Client: What surface does this nanobody cover on its target, UPF0102 protein A3D77_06570 from Candidatus Gottesmanbacteria?

The target sequence is: MNSPLLPHNLNLGSIGEEIASSYLQKKGFHIIDKNFRIRGGEIDLIGIWGKILIFIEVKTRIGDTFGPPEEAIDKRKLYHVTKSAEYYKLLHPHLPDTMRIDAVCISLKNDLTLEYINHYENVTG

The starting nanobody is: QVQLQESGGGLVQAGGSLRLSCAVSGISSSIDVAYWYRQAPGKQRELVAIIFASGRRSYADSAKGRFTISRDNTKNTVYLQMDNLKPEDTAVYYCNAFDFQTSYWGQGTQVTVSS

Folding the sequences together gives this model.
């Protein structure tokens, strides 16, 4: 079956964030915030897993394969996510002190159905 | 095994309405993302609407303002309400759903809109 026509101005990032949120919740994450923004940075998803506050970067592609974790995460983006995460914790001192940055990489087929989804834990170290 | 069954298609006059249903059976977990596509004879299949587990929805420009996608998780069913139908909406309508492991397709339901 040929690839379908996709809507003009399709927001692939938003689709990926919805998929990632649902996926993580099935793995036991409690998603508490989305699209947190400050000047100089943004965090796609924020969740809690046990006693860990987890900041999640979501990457979504059509037709591409993600490589090793370092290829999935832009170092400049990681820097900005880290700064945004520190500020988020400052604003929410009651949340867990143990913090982690994760990435979720989503590959979609041309018809937007799922090819694969990979969750990379603790991408800072 | 998981199966999707579309229903609710048929012949309708221009300006009329139809409600399509996509019943999902055999699933052990909830549907995370569901889609409606359509394909007219001799044309490429095109995306009509998306609904996520969160309830958020997205529409093709051709469907905005006239079509509404919805879901009932207690029945594992996805719907497409189509209002103010036009002859160009004539097509076979397909649902698709996935659960993060497998994508499932229905067999399609014919919608024919007469002028």
């Amino acid at each position: 079956m040929n690839s379908p026509l996709l809507p003009h101005n399709l927001n692939l990032g938003s689709i990926g964030e919805e998929i990632a949120s649902s996926y993580l919740q099935k793995k036991g994450f409690h998603i508490i915030d989305k699209n947190f923004r400050i000047r100089g940075g943004e965090i796609d998803l924020i969740g809690i897993w046990g006693k860990i506050l987890i900041f999640i970067e979501v990457k979504t592609r059509i037709g591409d394969t993600f490589g090793p974790p370092e290829e999935a995460i832009d170092k400049r983006k990681l820097y900005h996510v880290t700064k945004s995460a520190e500020y988020y914790k400052l604003l929410h001192p009651h949340l867990p002190d143990t913090m982690r940055i994760d990435a979720v990489c989503i590959s979609l087929k041309n018809d937007l159905t799922l090819e694969y989804i990979n969750h990379y834990e603790n991408v800072t170290g | 095994q998981v199966q999707l069954q579309e229903s609710g298609g048929g012949l309708v006059q221009a300006g009329g309405s139809l409600r399509l249903s996509c019943a999902v059976s055999g699933i052990s977990s909830s549907i995370d993302v569901a889609y409606w596509y359509r394909q007219a004879p001799g044309k490429q299949r095109e995306l009509v609407a998306i609904i996520f587990a969160s309830g958020r929805r997205s529409y093709a420009d051709s469907a905005k303002g006239r079509f509404t996608i919805s879901r009932d998780n207690t029945k594992n069913t996805v719907y497409l309400q189509m209002d103010n139908l036009k002859p160009e909406d004539t097509a076979v309508y397909y649902c698709n759903a996935f659960d993060f492991q497998t994508s499932y397709w229905g067999q399609g339901t014919q919608v024919t809109v007469s002028s």

Consultant: It covers one face of a helix near the target's N-terminus, the loop leading into it, and a loop near the C-terminus. The helix offers the charges of E18 and K26 with hydrophobic side chains between them. Numbering runs sequentially along each chain, without an antibody scheme. Every structure and outcome here is a computed prediction, not a laboratory measurement.

Client: Each step builds on the current lead, initially that starting nanobody. What does D32E do?

Consultant: It is computed to be unfavorable, so D32 stays. This CDR1 aspartate hydrogen bonds to target S22 and forms a salt bridge with target K26. Glutamate keeps the charge and adds a methylene, but the complex can no longer be placed reliably, which leaves the cause unclear.

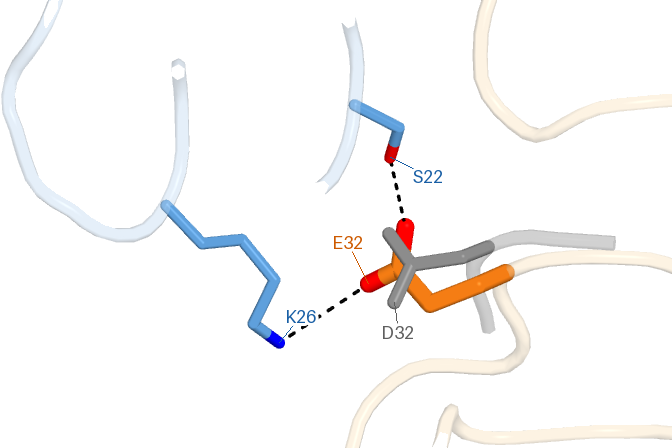
D32E beside target S22 and K26, with the old side chain gray, the new one orange and target residues blue. In every panel, a dashed line is a polar contact in that particular model; the text counts only contacts that most of the models share.

Client: What about S58G together with F98H?

Consultant: The pair is computed to be strongly favorable and becomes the current lead. In CDR2, S58 makes no lasting contact, while G58 grazes target P7, H8 and L10. In CDR3, F98 lies against target I19, T113 and L114, and H98 keeps only L114.

Binder F52 and R56 also gain target L10, and binder Y59 forms a backbone-to-backbone hydrogen bond with target H8. Removing the serine side chain may let CDR2 settle closer to that loop, but neither mutation can be credited alone.

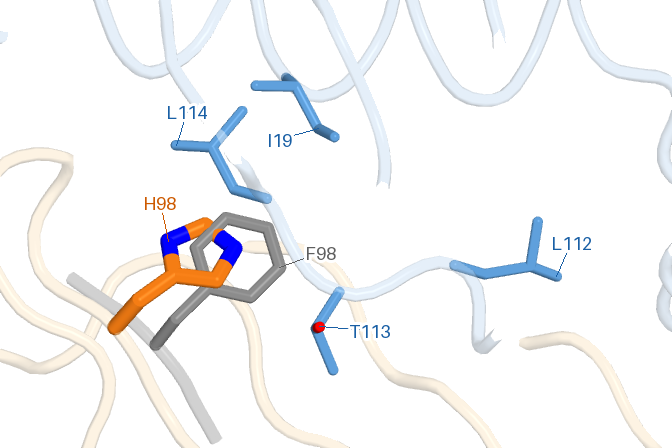
F98H with target I19, L112, T113 and L114.

Client: How does S54V fare?

Consultant: This one is computed to be strongly unfavorable and is dropped. The CDR2 serine hydrogen bonds to target E18, whereas valine only brushes it. Binder F52 trades target L10 for I19, and binder H98 gains a hydrogen bond to the backbone of target L114. The likely cost is replacing a donor with a nonpolar group beside a carboxylate.

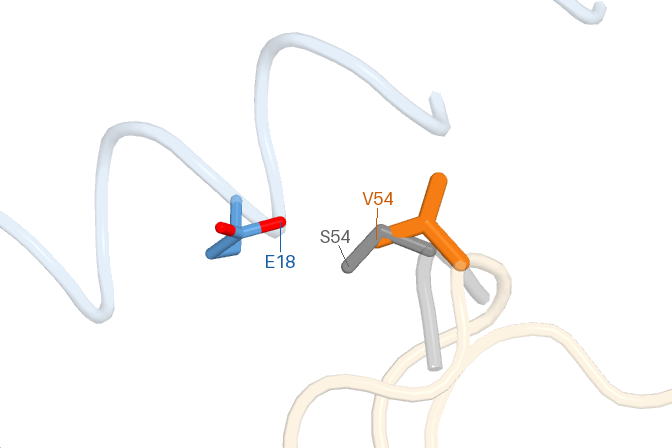
S54V next to target E18.

Client: And S29A?

Consultant: The step is computed to be neutral, and the current lead keeps S29. That CDR1 serine hydrogen bonds to target K26, while alanine makes no consistent contact. The lysine has other binder partners, which may make this bond dispensable.

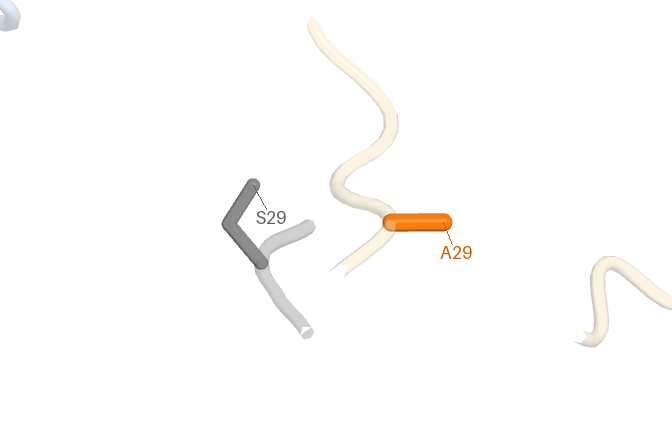
S29A, with the old binder laid onto the new pose and no target residue near enough to draw.

Client: What happens with S103H?

Consultant: It is computed to be favorable and joins the current lead. Serine at this CDR3 position does not reliably reach the target. Histidine rests against target T113 and L114 and hydrogen bonds to the L114 backbone. Its ring plausibly suits this loop by offering both a flat surface and a polar nitrogen.

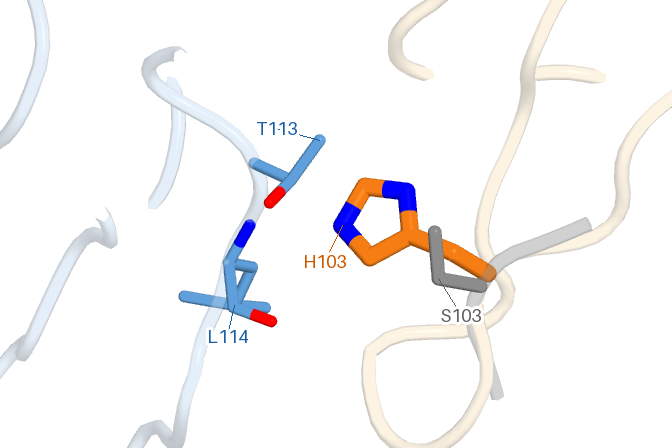
S103H alongside target T113 and L114.

Client: What does H98L bring?

Consultant: Leucine is computed to be favorable, so it is carried forward. H98 sits against target L114, while L98 touches I19 and L114 only lightly. Around it, binder D32 gains packing with target S22, and binder Y35 with L112 and T113. Binder F100 loses target I19, S22 and L114.

A nonpolar side chain may suit these hydrophobic neighbors better than histidine, but the benefit could equally come from the rearrangement around it.

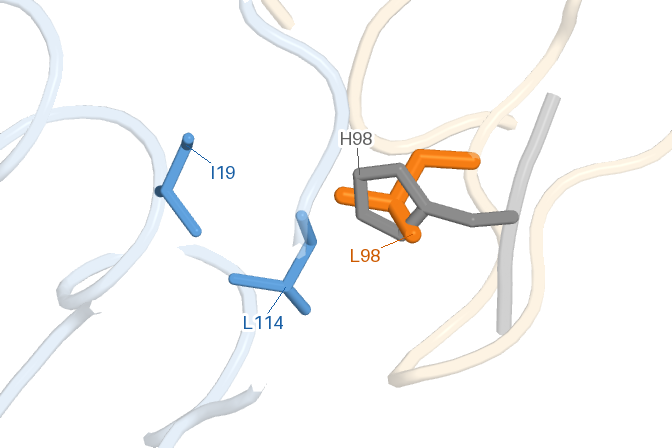
H98L with target I19 and L114.

Client: How about S54T?

Consultant: Threonine is computed to be neutral, leaving S54 in place. It preserves the hydrogen bond to target E18 and adds some packing against it. Threonine is branched like valine but carries a hydroxyl, so the earlier penalty probably reflects the missing hydroxyl more than bulk.

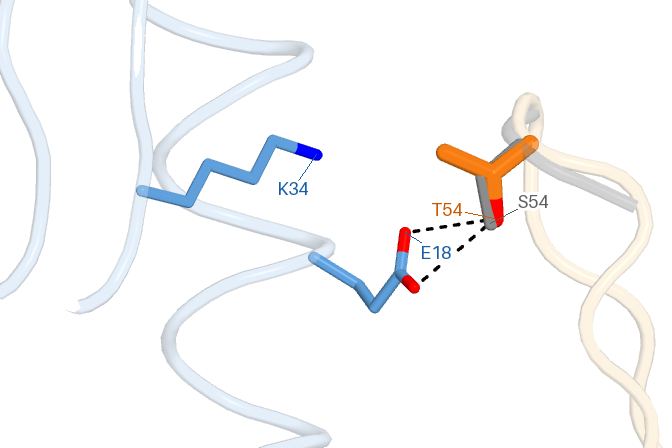
S54T with target E18 and K34.

Client: What comes of G58Y with Q101W?

Consultant: Together they are computed to be unfavorable, and neither is kept. G58 skims target P7, H8 and L10, whereas tyrosine skims N11 and S14. In CDR3, Q101 lies against target Y23 and I117, and tryptophan retains only Y23.

Binder D32 gains a hydrogen bond to target S22, and binder L98 closes on L114. However, binder I50 loses target P7, and binder F52 and R56 lose L10. Tyrosine may push CDR2 off that loop, though tryptophan could share the blame.

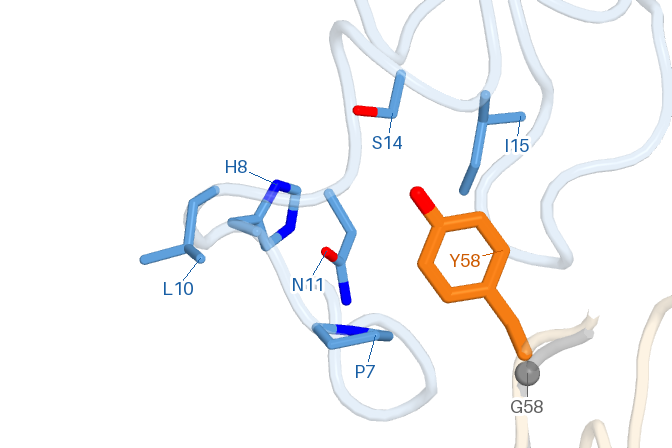
G58Y among target P7, H8, L10, N11, S14 and I15.

Client: What is the result of D99Y?

Consultant: The mutation is computed to be neutral and is not adopted. D99 in CDR3 forms a salt bridge with target K26, which tyrosine merely brushes. Binder D32 gains a hydrogen bond to target S22, and binder L98 packs against L114. Meanwhile binder S29, Y35 and Y37 lose contacts with target K26, T113 and D111, respectively. These shifts may offset one another.

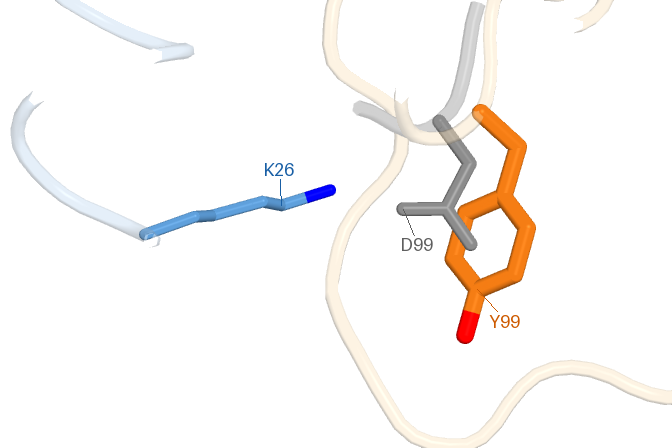
D99Y beside target K26.

Client: And D99E?

Consultant: Glutamate is also computed to be neutral, so D99 remains. Despite keeping the charge, it exchanges the salt bridge for a glancing contact with target K26. Both replacements give up the bridge without a clear cost, suggesting that it contributes little.

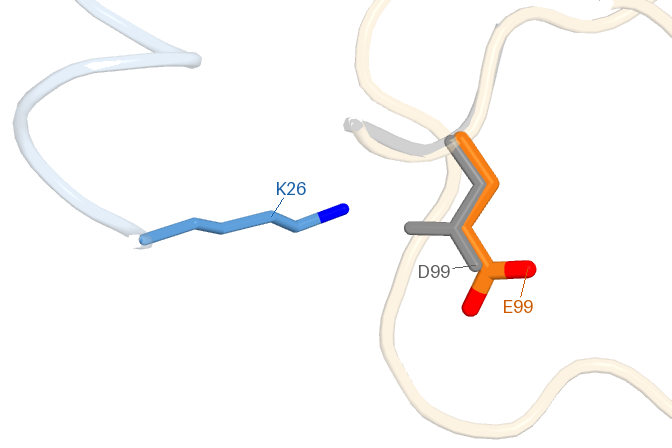
D99E beside target K26.

Client: What do R57T and Q101T do together?

Consultant: They are computed to be neutral, and the current lead stands. At CDR2 position 57, arginine and threonine both just reach target L10. T101 keeps the glutamine's contact with target Y23 but loses I117. Neither the arginine's charge nor the I117 contact appears essential, although opposing effects could hide within a pair.

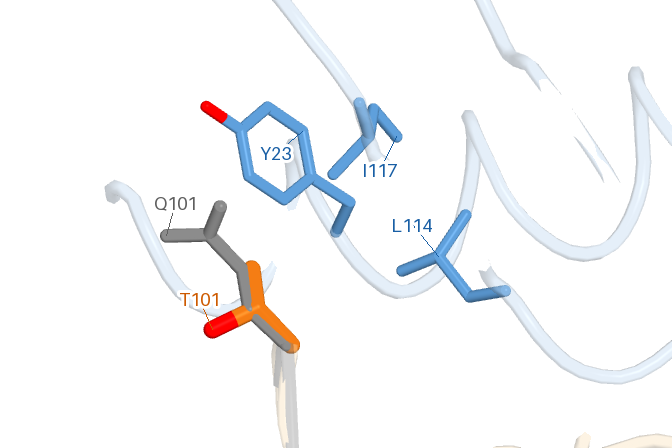
Q101T with target Y23, L114 and I117.

Client: How does R56K compare?

Consultant: This swap is computed to be neutral, and R56 is retained. The CDR2 arginine lies along target L10 and E18 and hydrogen bonds to the backbone of N9. Lysine loses the bond but keeps the packing, so a long, positive side chain near the glutamate may be sufficient.

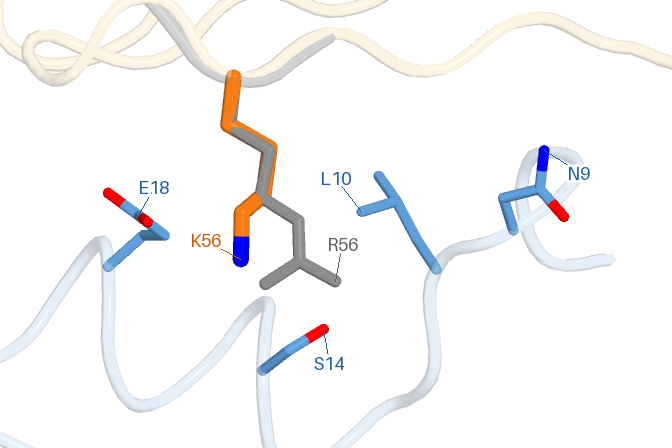
R56K with target N9, L10, S14 and E18.

Client: What about F100Y?

Consultant: The added hydroxyl is computed to be neutral, so F100 stays. Either CDR3 ring rests against target Y23, K26 and K27. An aromatic face can cover both a tyrosine and the hydrocarbon stems of lysines, and the hydroxyl finds no evident partner.

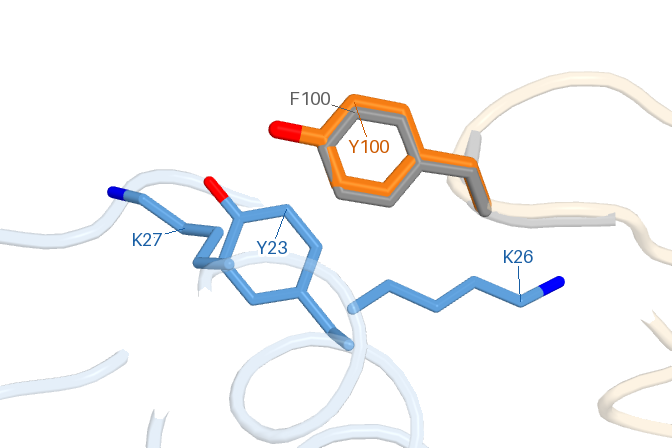
F100Y against target Y23, K26 and K27.

Client: How does D32I with N96L turn out?

Consultant: The combination is computed to be unfavorable and is set aside. Isoleucine keeps the aspartate's packing with target S22 and K26 and adds Y23, but cannot form the salt bridge. At CDR3 position 96, both asparagine and leucine graze target T113. Binder L98 gains packing with target L114, while framework Y37 loses its packing with target D111. The penalty cannot be assigned to either mutation or to the lost bridge.

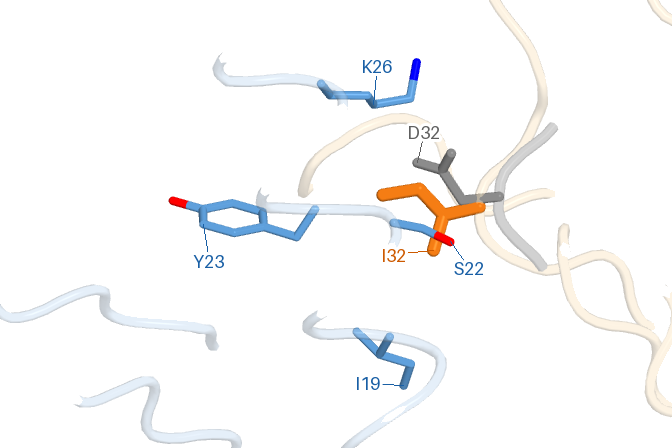
D32I with target I19, S22, Y23 and K26.

Client: What does Q101M change?

Consultant: Methionine is computed to be neutral, and Q101 stays. Both side chains reach target Y23 and I117. They are similar in length, and the glutamine's amide apparently offers no special advantage here.

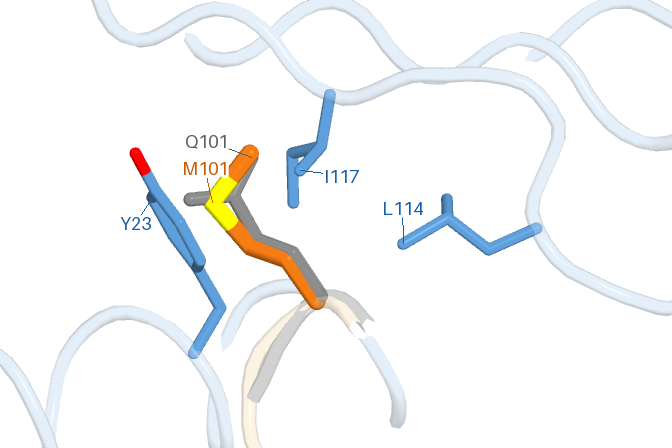
Q101M with target Y23, L114 and I117.

Client: And D32Y?

Consultant: It is computed to be neutral, so the current lead is unchanged. Tyrosine gives up the aspartate's packing with target S22 and K26, along with the salt bridge. Neighboring binder I31 takes up contact with target S22, Q25 and K26. Binder S30 loses its backbone hydrogen bond to target K26, and binder Y35 and I50 lose T113 and P7. CDR1 seems able to compensate, so the bridge is not indispensable.

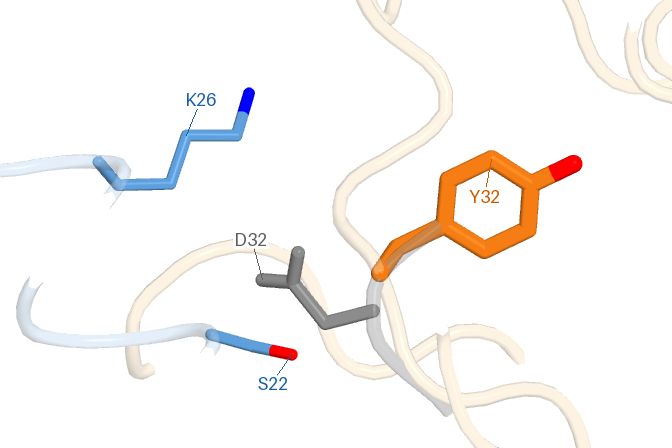
D32Y with target S22 and K26.

Client: Which design comes out best overall?

Consultant: The one carrying S58G, F98L and S103H, with position 98 reached by way of histidine. It is computed to be far more favorable than the start, and its interface is predicted with confidence.

Its sequence is: QVQLQESGGGLVQAGGSLRLSCAVSGISSSIDVAYWYRQAPGKQRELVAIIFASGRRGYADSAKGRFTISRDNTKNTVYLQMDNLKPEDTAVYYCNALDFQTHYWGQGTQVTVSS

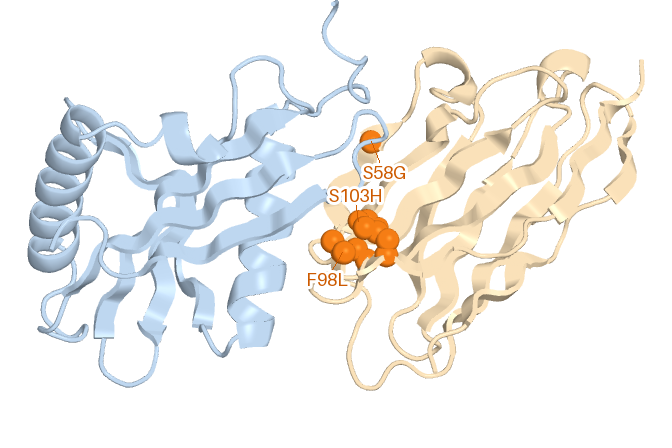
The whole final complex, with the target pale blue, the binder pale orange and side chains that differ from the start as orange spheres.

Client: So what does this target want from a binder?

Consultant: The predictions favor a hydroxyl at binder position 54, from serine or threonine, facing target E18. Beside it, binder F52 covers target L10, I15 and E18, and either arginine or lysine serves at 56. Binder L47, I50 and Y59 hold the target's P7 and H8 region. Glycine at 58 accompanies that close fit, though its effect is never isolated.

At the target's C-terminal loop, the predictions favor histidine over serine at binder position 103 and leucine over histidine at 98, while binder Y35 and Y37 hydrogen bond to the backbone of target L112 and D111. Phenylalanine or tyrosine at binder position 100 covers target Y23, K26 and K27. Individual polar bonds to K26 look replaceable.

The predictions argue most strongly against valine at 54, where a nonpolar group faces the glutamate. They also disfavor glutamate at 32 in the starting design, and the pairs G58Y with Q101W and D32I with N96L.